Designing a minibinder for a MAGE domain-containing protein, one edit at a time

The target is a MAGE domain-containing protein from Neognathae.

Target sequence: MSQRKRSRGSGLTQGDDEDFSVVPTQSPSQVQRNLESRSQEEINRKVTELVQFLLVKDQKKIPIKRVDILKKVIREYKDVYSEIVNRAGRILQQVFGLQMVEIDTKHHIYILTSTLPRVEGENLKQ

Starting binder sequence: MSDLLRILRYLISLLEIAISFLKMMIKQAKRRFELFASFNGKEFTKDQRDIYEDFMDLFRKKLKKVEKEAKKVSDSLDDDDFDDFFKQ

In silico complex, binder last:
């Protein structure tokens, strides 16, 4: 019976961190450490870019793909993806009354839904 | 060649659509923020208002950039072509 542990040939040089960063569960200390290695100004800029990206998609009624968020906004900040998305979601909710909802869990597609009641008698151009 | 003029007119139309879209985004974001204040007890924190203004400023900067590009394209047209373009 071969009791050999996993082969560790090049485990230190693999992209295990990338695969691990895609895992939905991240410890708070791991995210905090990743945040400390990055400029807060850069993180805030990414949060701002994400909110803008989401508002544009919502105005155009285009569903939002996680792949596009990663490719067009997050890019090299994948290790803090969950924090950027969480901060953007709080801003959308607290400032704009919008909630990000996943409508397709297989393809990770989202929409924004309003948490505000519609105001009648409003003569606004949408 | 009339193809160049046609391309420039098409570009101006796209830029005008983008300008109209950005103006609508700014108006809708302002309206949504004001409605939210109305329904949640009328007072945003200073932080929430500052965040809102930062986003509005970002949209306004993008609008100014697109308007600048539209002006550059419009200035490239002959005065007669420019007048015809806007009379319709």
């Amino acid at each position: 019976m071969s009791q050999r542990k996993r082969s560790r040939g090049s485990g230190l040089t693999q992209g295990d961190d990338e695969d691990f960063s895609v895992v939905p569960t991240q410890s708070p200390s791991q995210v905090q450490r990743n945040l400390e290695s990055r400029s807060q100004e850069e993180i805030n800029r990414k949060v701002t870019e994400l909110v803008q990206f989401l508002l544009v998609k919502d105005q155009k009624k285009i569903p939002i793909k996680r792949v596009d968020i990663l490719k067009k906004v997050i890019r090299e900040y994948k290790d803090v993806y969950s924090e950027i998305v969480n901060r953007a979601g709080r801003i959308l909710q607290q400032v704009f009354g919008l909630q990000m909802v996943e409508i397709d869990t297989k393809h990770h597609i989202y929409i924004l839904t309003s948490t505000l009641p519609r105001v009648e008698g409003e003569n606004l151009k949408q | 060649m009339s193809d160049l003029l046609r391309i420039l007119r098409y570009l101006i139309s796209l830029l005008e659509i983008a300008i109209s879209f950005l103006k609508m985004m700014i108006k809708q974001a302002k309206r949504r923020f004001e409605l939210f204040a109305s329904f949640n007890g009328k007072e945003f924190t200073k932080d929430q208002r500052d965040i809102y203004e930062d986003f509005m400023d970002l949209f306004r900067k993008k609008l100014k950039k697109v308007e600048k590009e539209a002006k550059k394209v419009s200035d490239s047209l002959d005065d007669d072509d420019f007048d015809d373009f806007f009379k319709q």

Every structure and every outcome below is computed by a structure prediction model, and none has been checked by experiment.

Q: Does the double edit Q28M and K62L, made on the starting design, confer improved recognition of the target?

A: No, recognition is predicted to worsen, so the starting design stays the running best. Q28 is on the binder's helix 1 and K62 on its helix 2. Both edits swap a polar or charged side chain for a nonpolar one. The model can't place either residue reliably against the target, before or after, so the contacts don't explain the result, and the two edits can't be told apart.

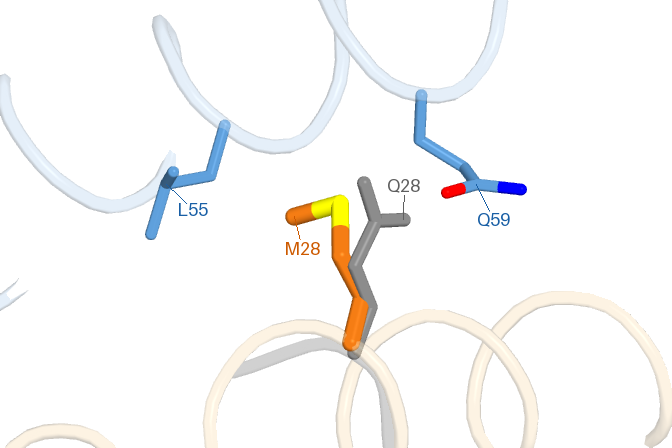
Close-up of Q28M, with the old side chain in gray, the new one in orange and the target's L55 and Q59 in blue. Here and below, any dashes link polar atoms that lie close in one sampled model; the text follows the consensus of the predictions, so the two can differ.

Q: Does the I51K variant bind the target less well than the running best?

A: No, it is predicted to bind about as well, and the running best is kept. I51 is on the binder's helix 2, and the edit replaces a nonpolar side chain with a long, positively charged one. That is a drastic change of chemistry, but the placement of the binder is still uncertain in both versions. With no dependable contacts to compare, the trial says little about what this position needs.

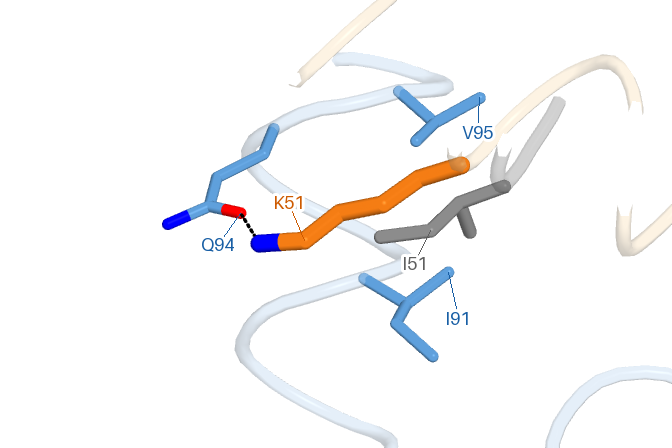
Close-up of I51K, with the target's I91, Q94 and V95.

Q: Does the F33Y variant lose affinity for the target?

A: No, affinity is predicted to be roughly preserved, and the running best doesn't change. F33 is on the binder's helix 1. Tyrosine keeps the aromatic ring and adds a hydroxyl, so this is a mild edit. Again the model gives no trustworthy position for the residue on the target, so the contacts can't say why the edit is neutral.

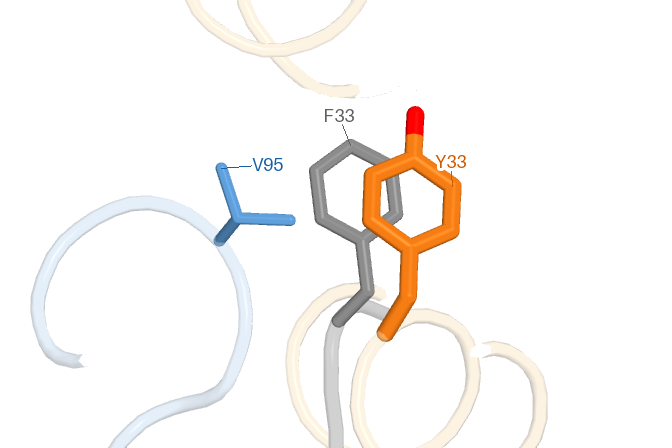
Close-up of F33Y, with the target's V95.

Q: Relative to the running best, is the F59H variant a tighter or a looser binder of the target?

A: Tighter, by prediction, and F59H is carried forward. Residue 59 is on the binder's helix 2. The phenylalanine had no reliable placement, whereas the histidine is modelled against the target's T48 and Q52, with a hydrogen bond to Q52. A likely reason is polarity: histidine can hydrogen-bond to a polar neighbor such as Q52, and phenylalanine's side chain can't.

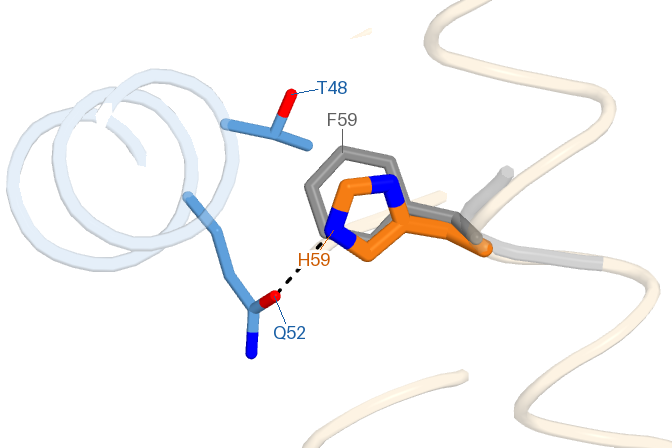
Close-up of F59H, with the target's T48 and Q52.

Q: Does R32Y confer improved recognition of the target?

A: Yes, recognition is predicted to improve by a large margin, and R32Y joins the running best. R32, on the binder's helix 1, hydrogen-bonded to the backbone of the target's F96 and G97 and lay against F96 and L98. Y32 gives up those hydrogen bonds and rests on V95, F96, G97 and L116. Elsewhere, the binder's M25 now meets the target's L55 and its Q48 meets Q94, while its Q28 lets go of L55. Perhaps an uncharged aromatic side chain suits this largely nonpolar patch better than a charged one, though the trial doesn't show whether the ring alone would be enough.

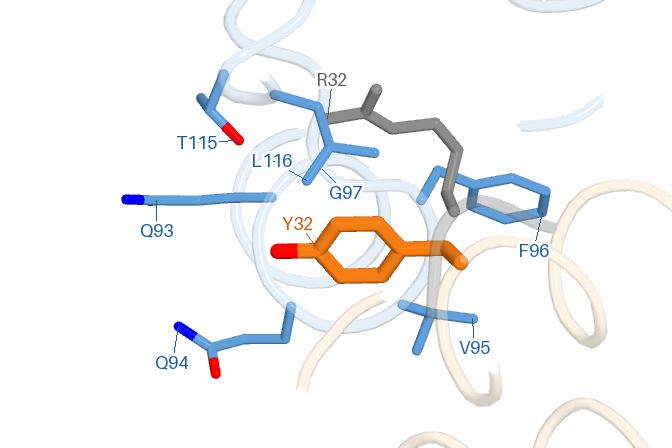
Close-up of R32Y, with the target's Q93, Q94, V95, F96, G97, T115 and L116.

Q: Does the variant with Q28L and K62I bind the target less well than the running best?

A: Yes, far less well by prediction, so neither edit is kept. In the running best, the binder's Q28 touches the target's F96, and its K62 makes only marginal contact with Q52. With both changed to nonpolar side chains, the model no longer places either residue with confidence. The loss belongs to the pair, since nothing here separates Q28L from K62I.

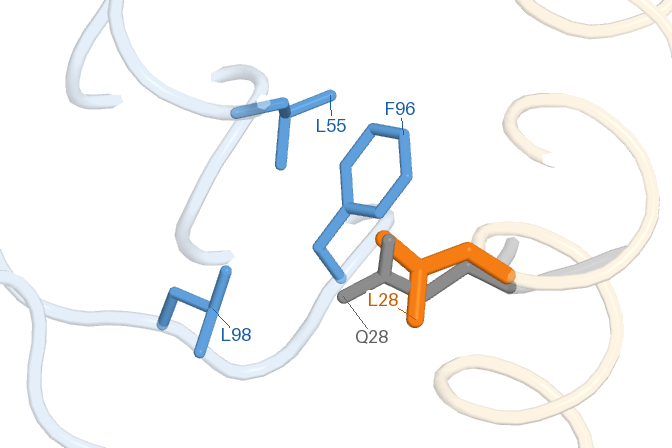
Close-up of Q28L, with the target's L55, F96 and L98.

Q: Does the variant with A18D and Q28L lose affinity for the target?

A: No, it is predicted to gain affinity, and both edits enter the running best. Residues 18 and 28 are both on the binder's helix 1. Position 18 has no lasting contact with the target before or after. At 28, glutamine touched F96, while leucine sits against L55 and Q59. The binder's Y32 gains a hydrogen bond to the backbone of Q59, but its F21, M24 and M25 lose contacts with V56, Q59 and L55, respectively. Nonpolar leucine is a sensible partner for L55, yet Q28L also appeared in the previous, failed pair. Its effect may depend on what accompanies it, and the gain can't be assigned to either edit.

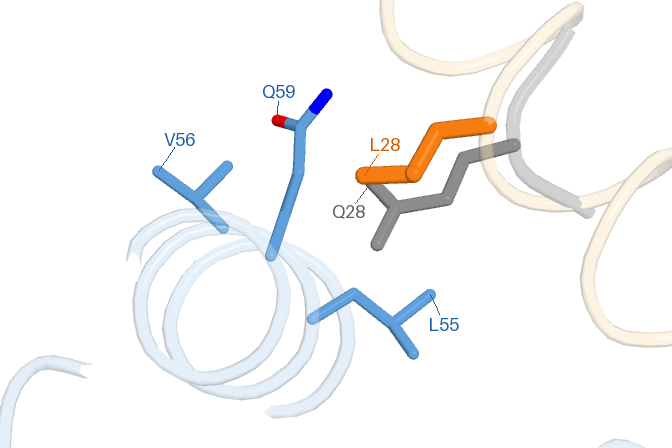
Close-up of Q28L, with the target's L55, V56 and Q59.

Q: Relative to the running best, is the M25Q variant a tighter or a looser binder of the target?

A: Looser, by prediction, so M25 stays. This helix 1 residue of the binder lies against the target's Q52. Q25 still does, and its own backbone also hydrogen-bonds to Q52. The binder's F55 and H59 pick up contacts, F55 with T48 and Q52 and H59 with T48, while F21 loses its hold on Q52. The contact list alone doesn't account for the drop. One possibility is that a polar side chain is less at home here than a nonpolar one.

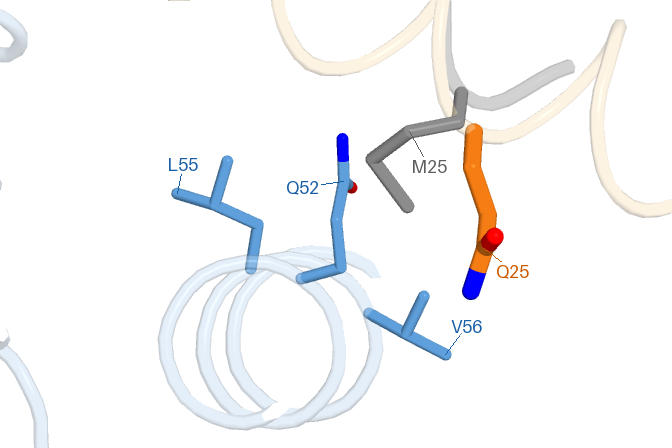
Close-up of M25Q, with the target's Q52, L55 and V56.

Q: Does F55L confer improved recognition of the target?

A: No, recognition is predicted to be far worse, and the running best stands. F55, on the binder's helix 2, fits against the target's V51 and F96. L55 keeps F96 and reaches T48 but loses V51. The binder's H59 gains contacts with T48 and Q52, and its F21 leaves Q52. Leucine is nonpolar too, so the likely shortfall is the missing aromatic ring, with its larger flat surface.

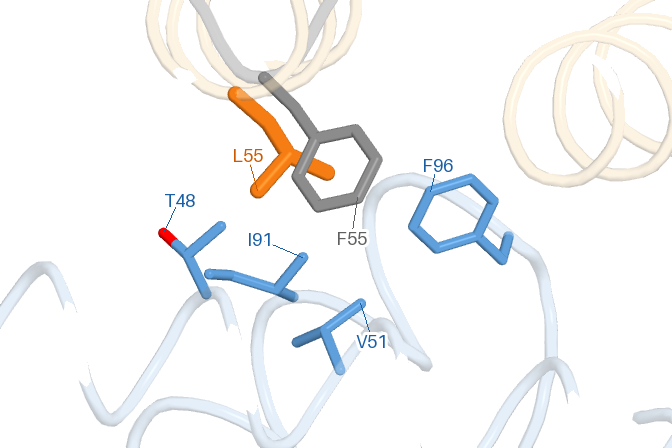
Close-up of F55L, with the target's T48, V51, I91 and F96.

Q: Does the M24Y variant bind the target less well than the running best?

A: Yes, far less well by prediction, so M24 is retained. On the binder's helix 1, M24 only grazes the target's V56 and Q59. Y24 makes more of its surroundings, with a hydrogen bond to D58 and contact with Q59, but the binder as a whole settles into a different pose. The bulkier side chain may not fit the original arrangement. Better local contacts don't guarantee a better complex.

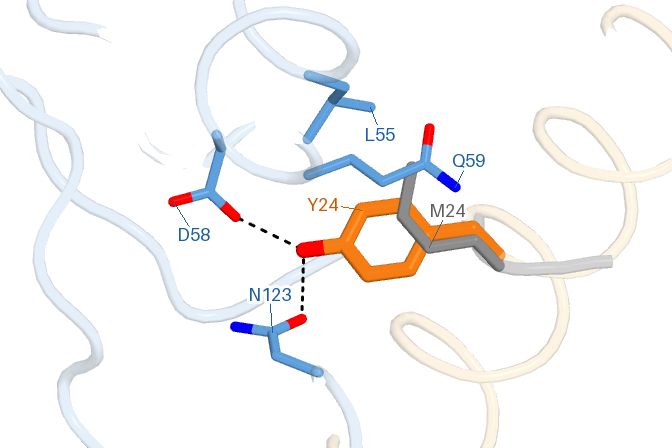
Close-up of M24Y, with the target's L55, D58, Q59 and N123.

Q: Does the F33Y variant, now tried on the updated running best, lose affinity for the target?

A: No, affinity is predicted to be about the same, and F33 is kept. This time the contacts can be read. On helix 1 of the binder, F33 lies against the target's V95 and F96, and Y33 does the same. The only listed loss is the contact between the binder's Y32 and the target's D58. The shared aromatic ring probably does most of the work here, with the extra hydroxyl tolerated.

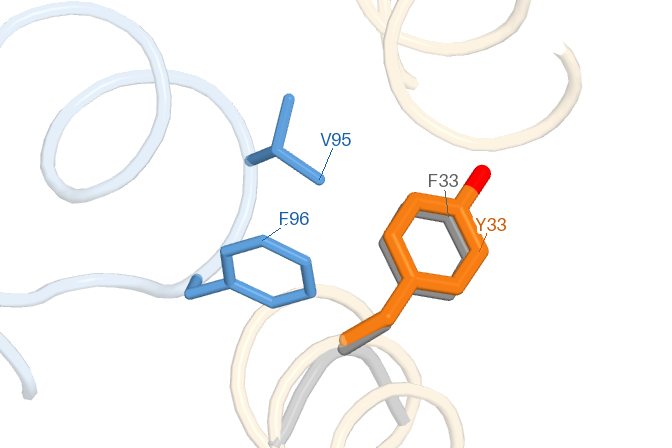
Close-up of F33Y, with the target's V95 and F96.

Q: Relative to the running best, is the F21L variant a tighter or a looser binder of the target?

A: Looser, and by a wide margin in the prediction, so F21 remains. F21, on the binder's helix 1, rests on the target's Q52, while L21 has no lasting contact with the target. The binder's Y32 also loses touch with D58, though its F39 gains V119. Leucine is smaller and lacks the ring, which probably explains why the contact with Q52 disappears.

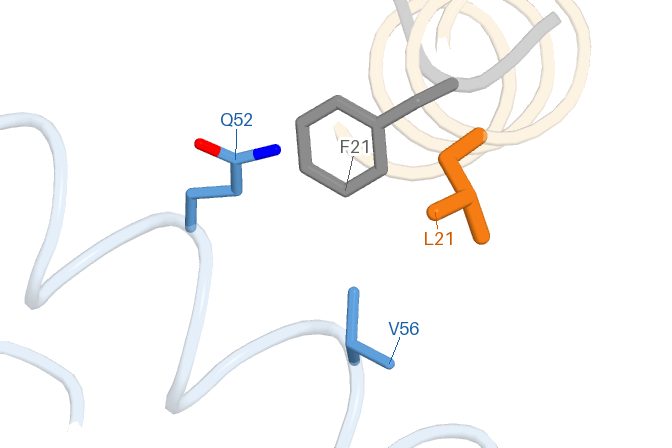
Close-up of F21L, with the target's Q52 and V56.

Q: Does F55Y confer improved recognition of the target?

A: No, recognition is predicted to be far worse, and the edit is dropped. F55 touches the target's V51 and F96 from the binder's helix 2, but the model can't place Y55 dependably. Tyrosine keeps the ring, so the added polar hydroxyl is the likely problem beside these nonpolar neighbors. Together with F55L, this suggests that the position needs an aromatic side chain with no polar group.

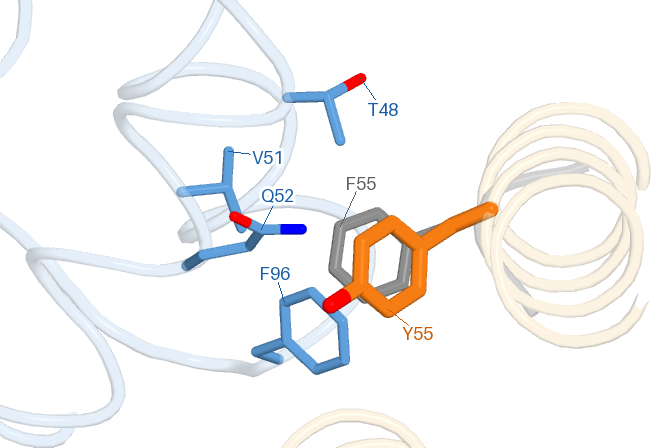
Close-up of F55Y, with the target's T48, V51, Q52 and F96.

Q: Does the F21D variant bind the target less well than the running best?

A: Yes, it is predicted to bind less well, so F21 stays. D21 exchanges the contact with the target's Q52 for one with V56 and a salt bridge to K60. Around it, the binder's M24 reaches K60 and its M25 reaches L55 and V56, but Y32 loses both its contact with D58 and its hydrogen bond to the backbone of Q59. The new charge pairing evidently doesn't make up for the change. As with F21L, the ring's contact with Q52 is gone.

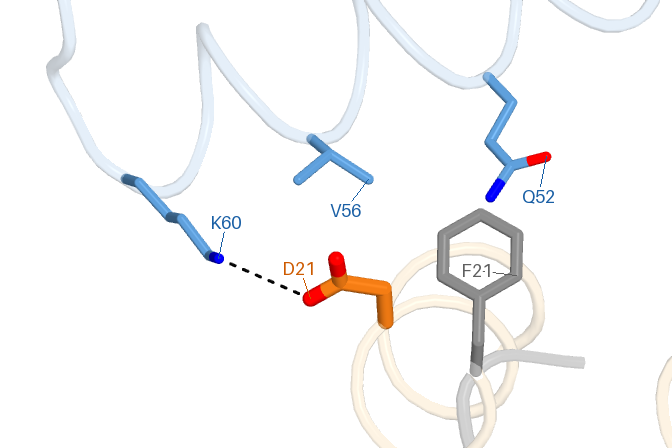
Close-up of F21D, with the target's Q52, V56 and K60.

Q: Does the variant with L11D and M25Q lose affinity for the target?

A: Yes, affinity is predicted to be lost, and the running best is unchanged. L11, on the binder's helix 1, has no steady contact with the target, and neither does D11. Q25 behaves as it did alone: it stays against Q52, and its backbone hydrogen-bonds there. The binder's F55 gains T48, its H59 gains T48 and Q52, and its F21 loses Q52. Since M25Q alone also scored worse, it may account for the drop, but the part played by L11D is unknown.

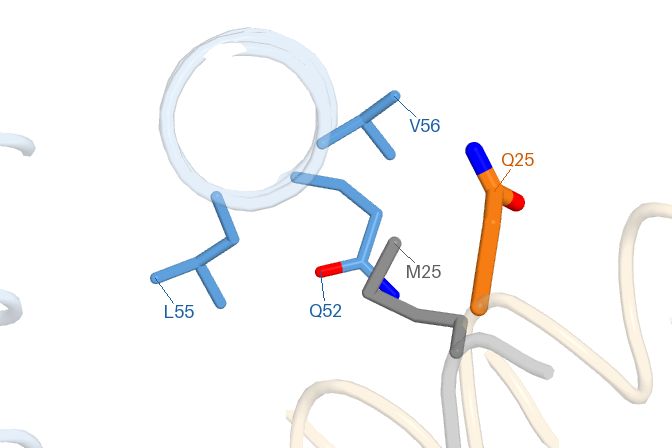
Close-up of M25Q, with the target's Q52, L55 and V56.

Q: Relative to the running best, is the variant with L58I and K65D a tighter or a looser binder of the target?

A: Neither; predicted affinity is about the same, and the running best is kept. Both residues are on the binder's helix 2. L58 sits against the target's T48, and I58 has only a faint contact there, though the binder's F55 now reaches T48. Position 65 has no steady contact in either version. Leucine and isoleucine are alike in size and polarity, which fits a neutral result, but the pair was only tested together.

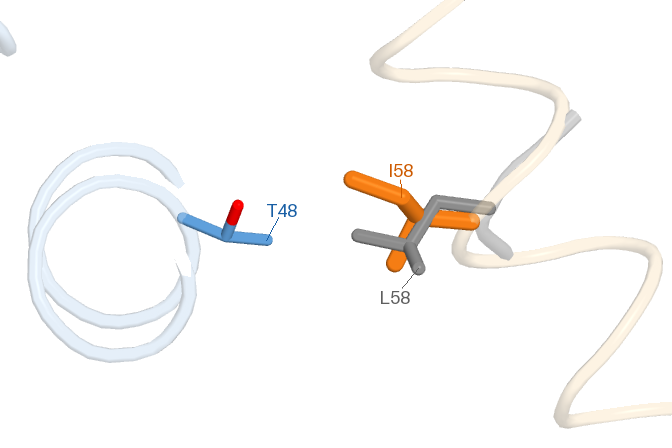
Close-up of L58I, with the target's T48.

Q: Does the double edit Q48N and K62I confer improved recognition of the target?

A: No, recognition is predicted to be far worse, and both edits are dropped. Q48, on the binder's helix 2, lies against the target's Q94, and its side chain hydrogen-bonds to that residue's backbone. K62 has no steady contact. After the edits, neither position is modelled with confidence. Asparagine has the same amide on a shorter side chain, so it may not reach Q94, but K62I could equally be to blame.

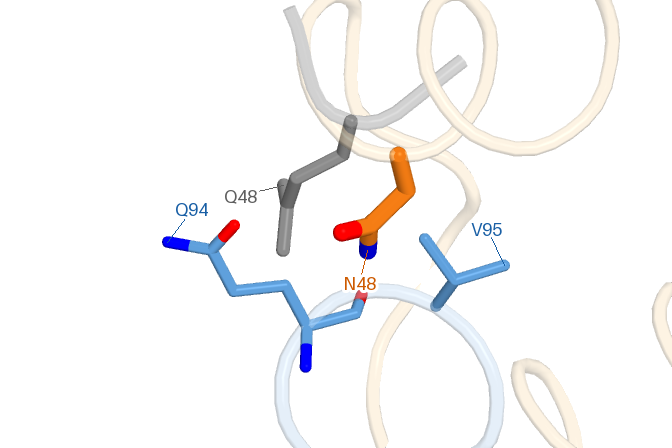
Close-up of Q48N, with the target's Q94 and V95.

Q: Does the M25F variant bind the target less well than the running best?

A: No, it is predicted to bind about as well, so M25 is kept. F25 holds the contact with the target's Q52 and adds L55. The binder's F55 gains T48, while its I51 loses I91. These gains and losses may roughly cancel. Set beside M25Q, the result suggests that this position accepts different nonpolar shapes more readily than a polar side chain.

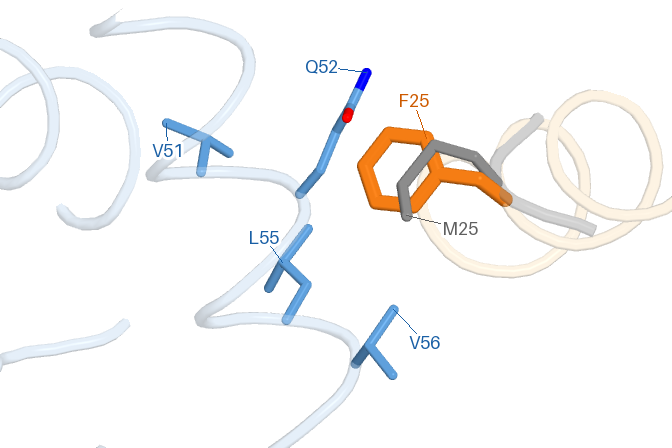
Close-up of M25F, with the target's V51, Q52, L55 and V56.

Q: Does the Y32F variant lose affinity for the target?

A: Yes, a large loss is predicted, and Y32 stays. In the running best, this helix 1 residue of the binder touches the target's L55, D58, F96 and L98, and hydrogen-bonds to D58 and to the backbone of Q59. F32 has no dependable placement at all. The edit removes only the hydroxyl, so the lost hydrogen bonds are the likely cause. The ring alone isn't enough here.

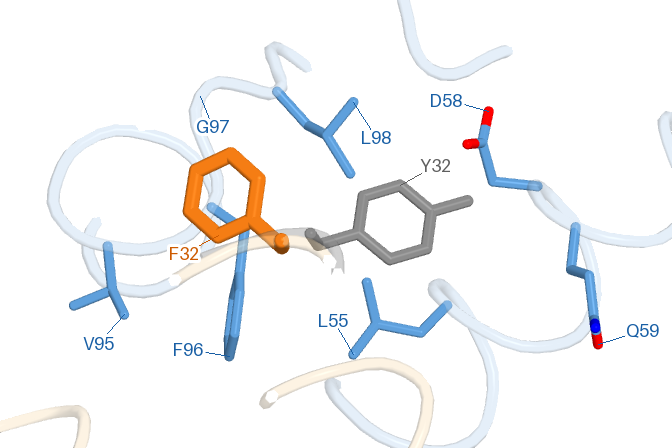
Close-up of Y32F, with the target's L55, D58, Q59, V95, F96, G97 and L98.

The overall best is therefore the design from the trial of A18D and Q28L, which also carries F59H and R32Y. It is predicted to be far better than the starting design, with a confidently modelled interface.

Final binder sequence: MSDLLRILRYLISLLEIDISFLKMMIKLAKRYFELFASFNGKEFTKDQRDIYEDFMDLHRKKLKKVEKEAKKVSDSLDDDDFDDFFKQ

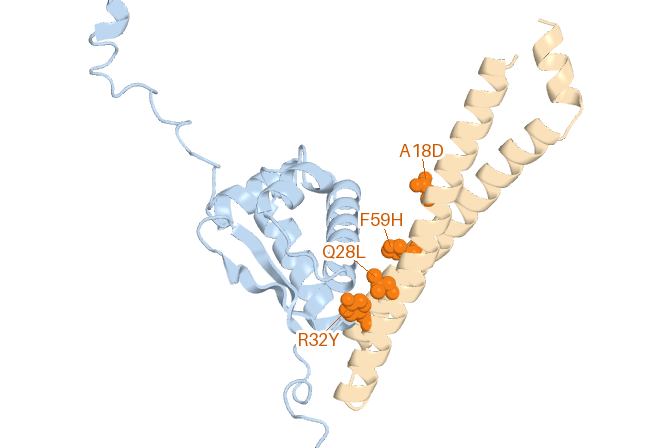
The whole final complex, with the target in pale blue, the binder in pale orange and the side chains that differ from the start as orange spheres.

What does this target want from a binder? The predictions favor two helices that lay nonpolar and aromatic side chains over the target's V95, F96 and L116, with a few polar groups placed where the target can pair with them.

Position 32 of the binder matters most clearly. It favors tyrosine, whose ring meets F96 and whose hydroxyl allows hydrogen bonds to D58 and the backbone of Q59. Both arginine and phenylalanine do far worse. Position 55 favors phenylalanine against V51 and F96, since losing the ring or adding a hydroxyl is costly. Position 21 also favors phenylalanine, resting on Q52. Position 33 needs an aromatic side chain as far as the trials show, and takes phenylalanine or tyrosine. Position 25 favors a nonpolar side chain, either methionine or phenylalanine.

Other lessons are less certain. Histidine at 59 is favored over phenylalanine and pairs with Q52. Leucine at 28 works alongside A18D but failed alongside K62I. Glutamine at 48 looks useful for its hydrogen bond to the backbone of Q94, although its replacement was tested only together with K62I. F36 touches Q94, V95, F96, G97 and L116 in the final model, but was never varied.

As for what to avoid, the predictions count against a polar side chain at 25, a leucine or a charge at 21, and a bulky tyrosine at 24, which shifts the whole pose. Nonpolar replacements of K62 appear only in pairs that did worse, so they are suspect but not proven harmful. An added contact or salt bridge is no gain if it disturbs the aromatic side chains that hold the rest in place.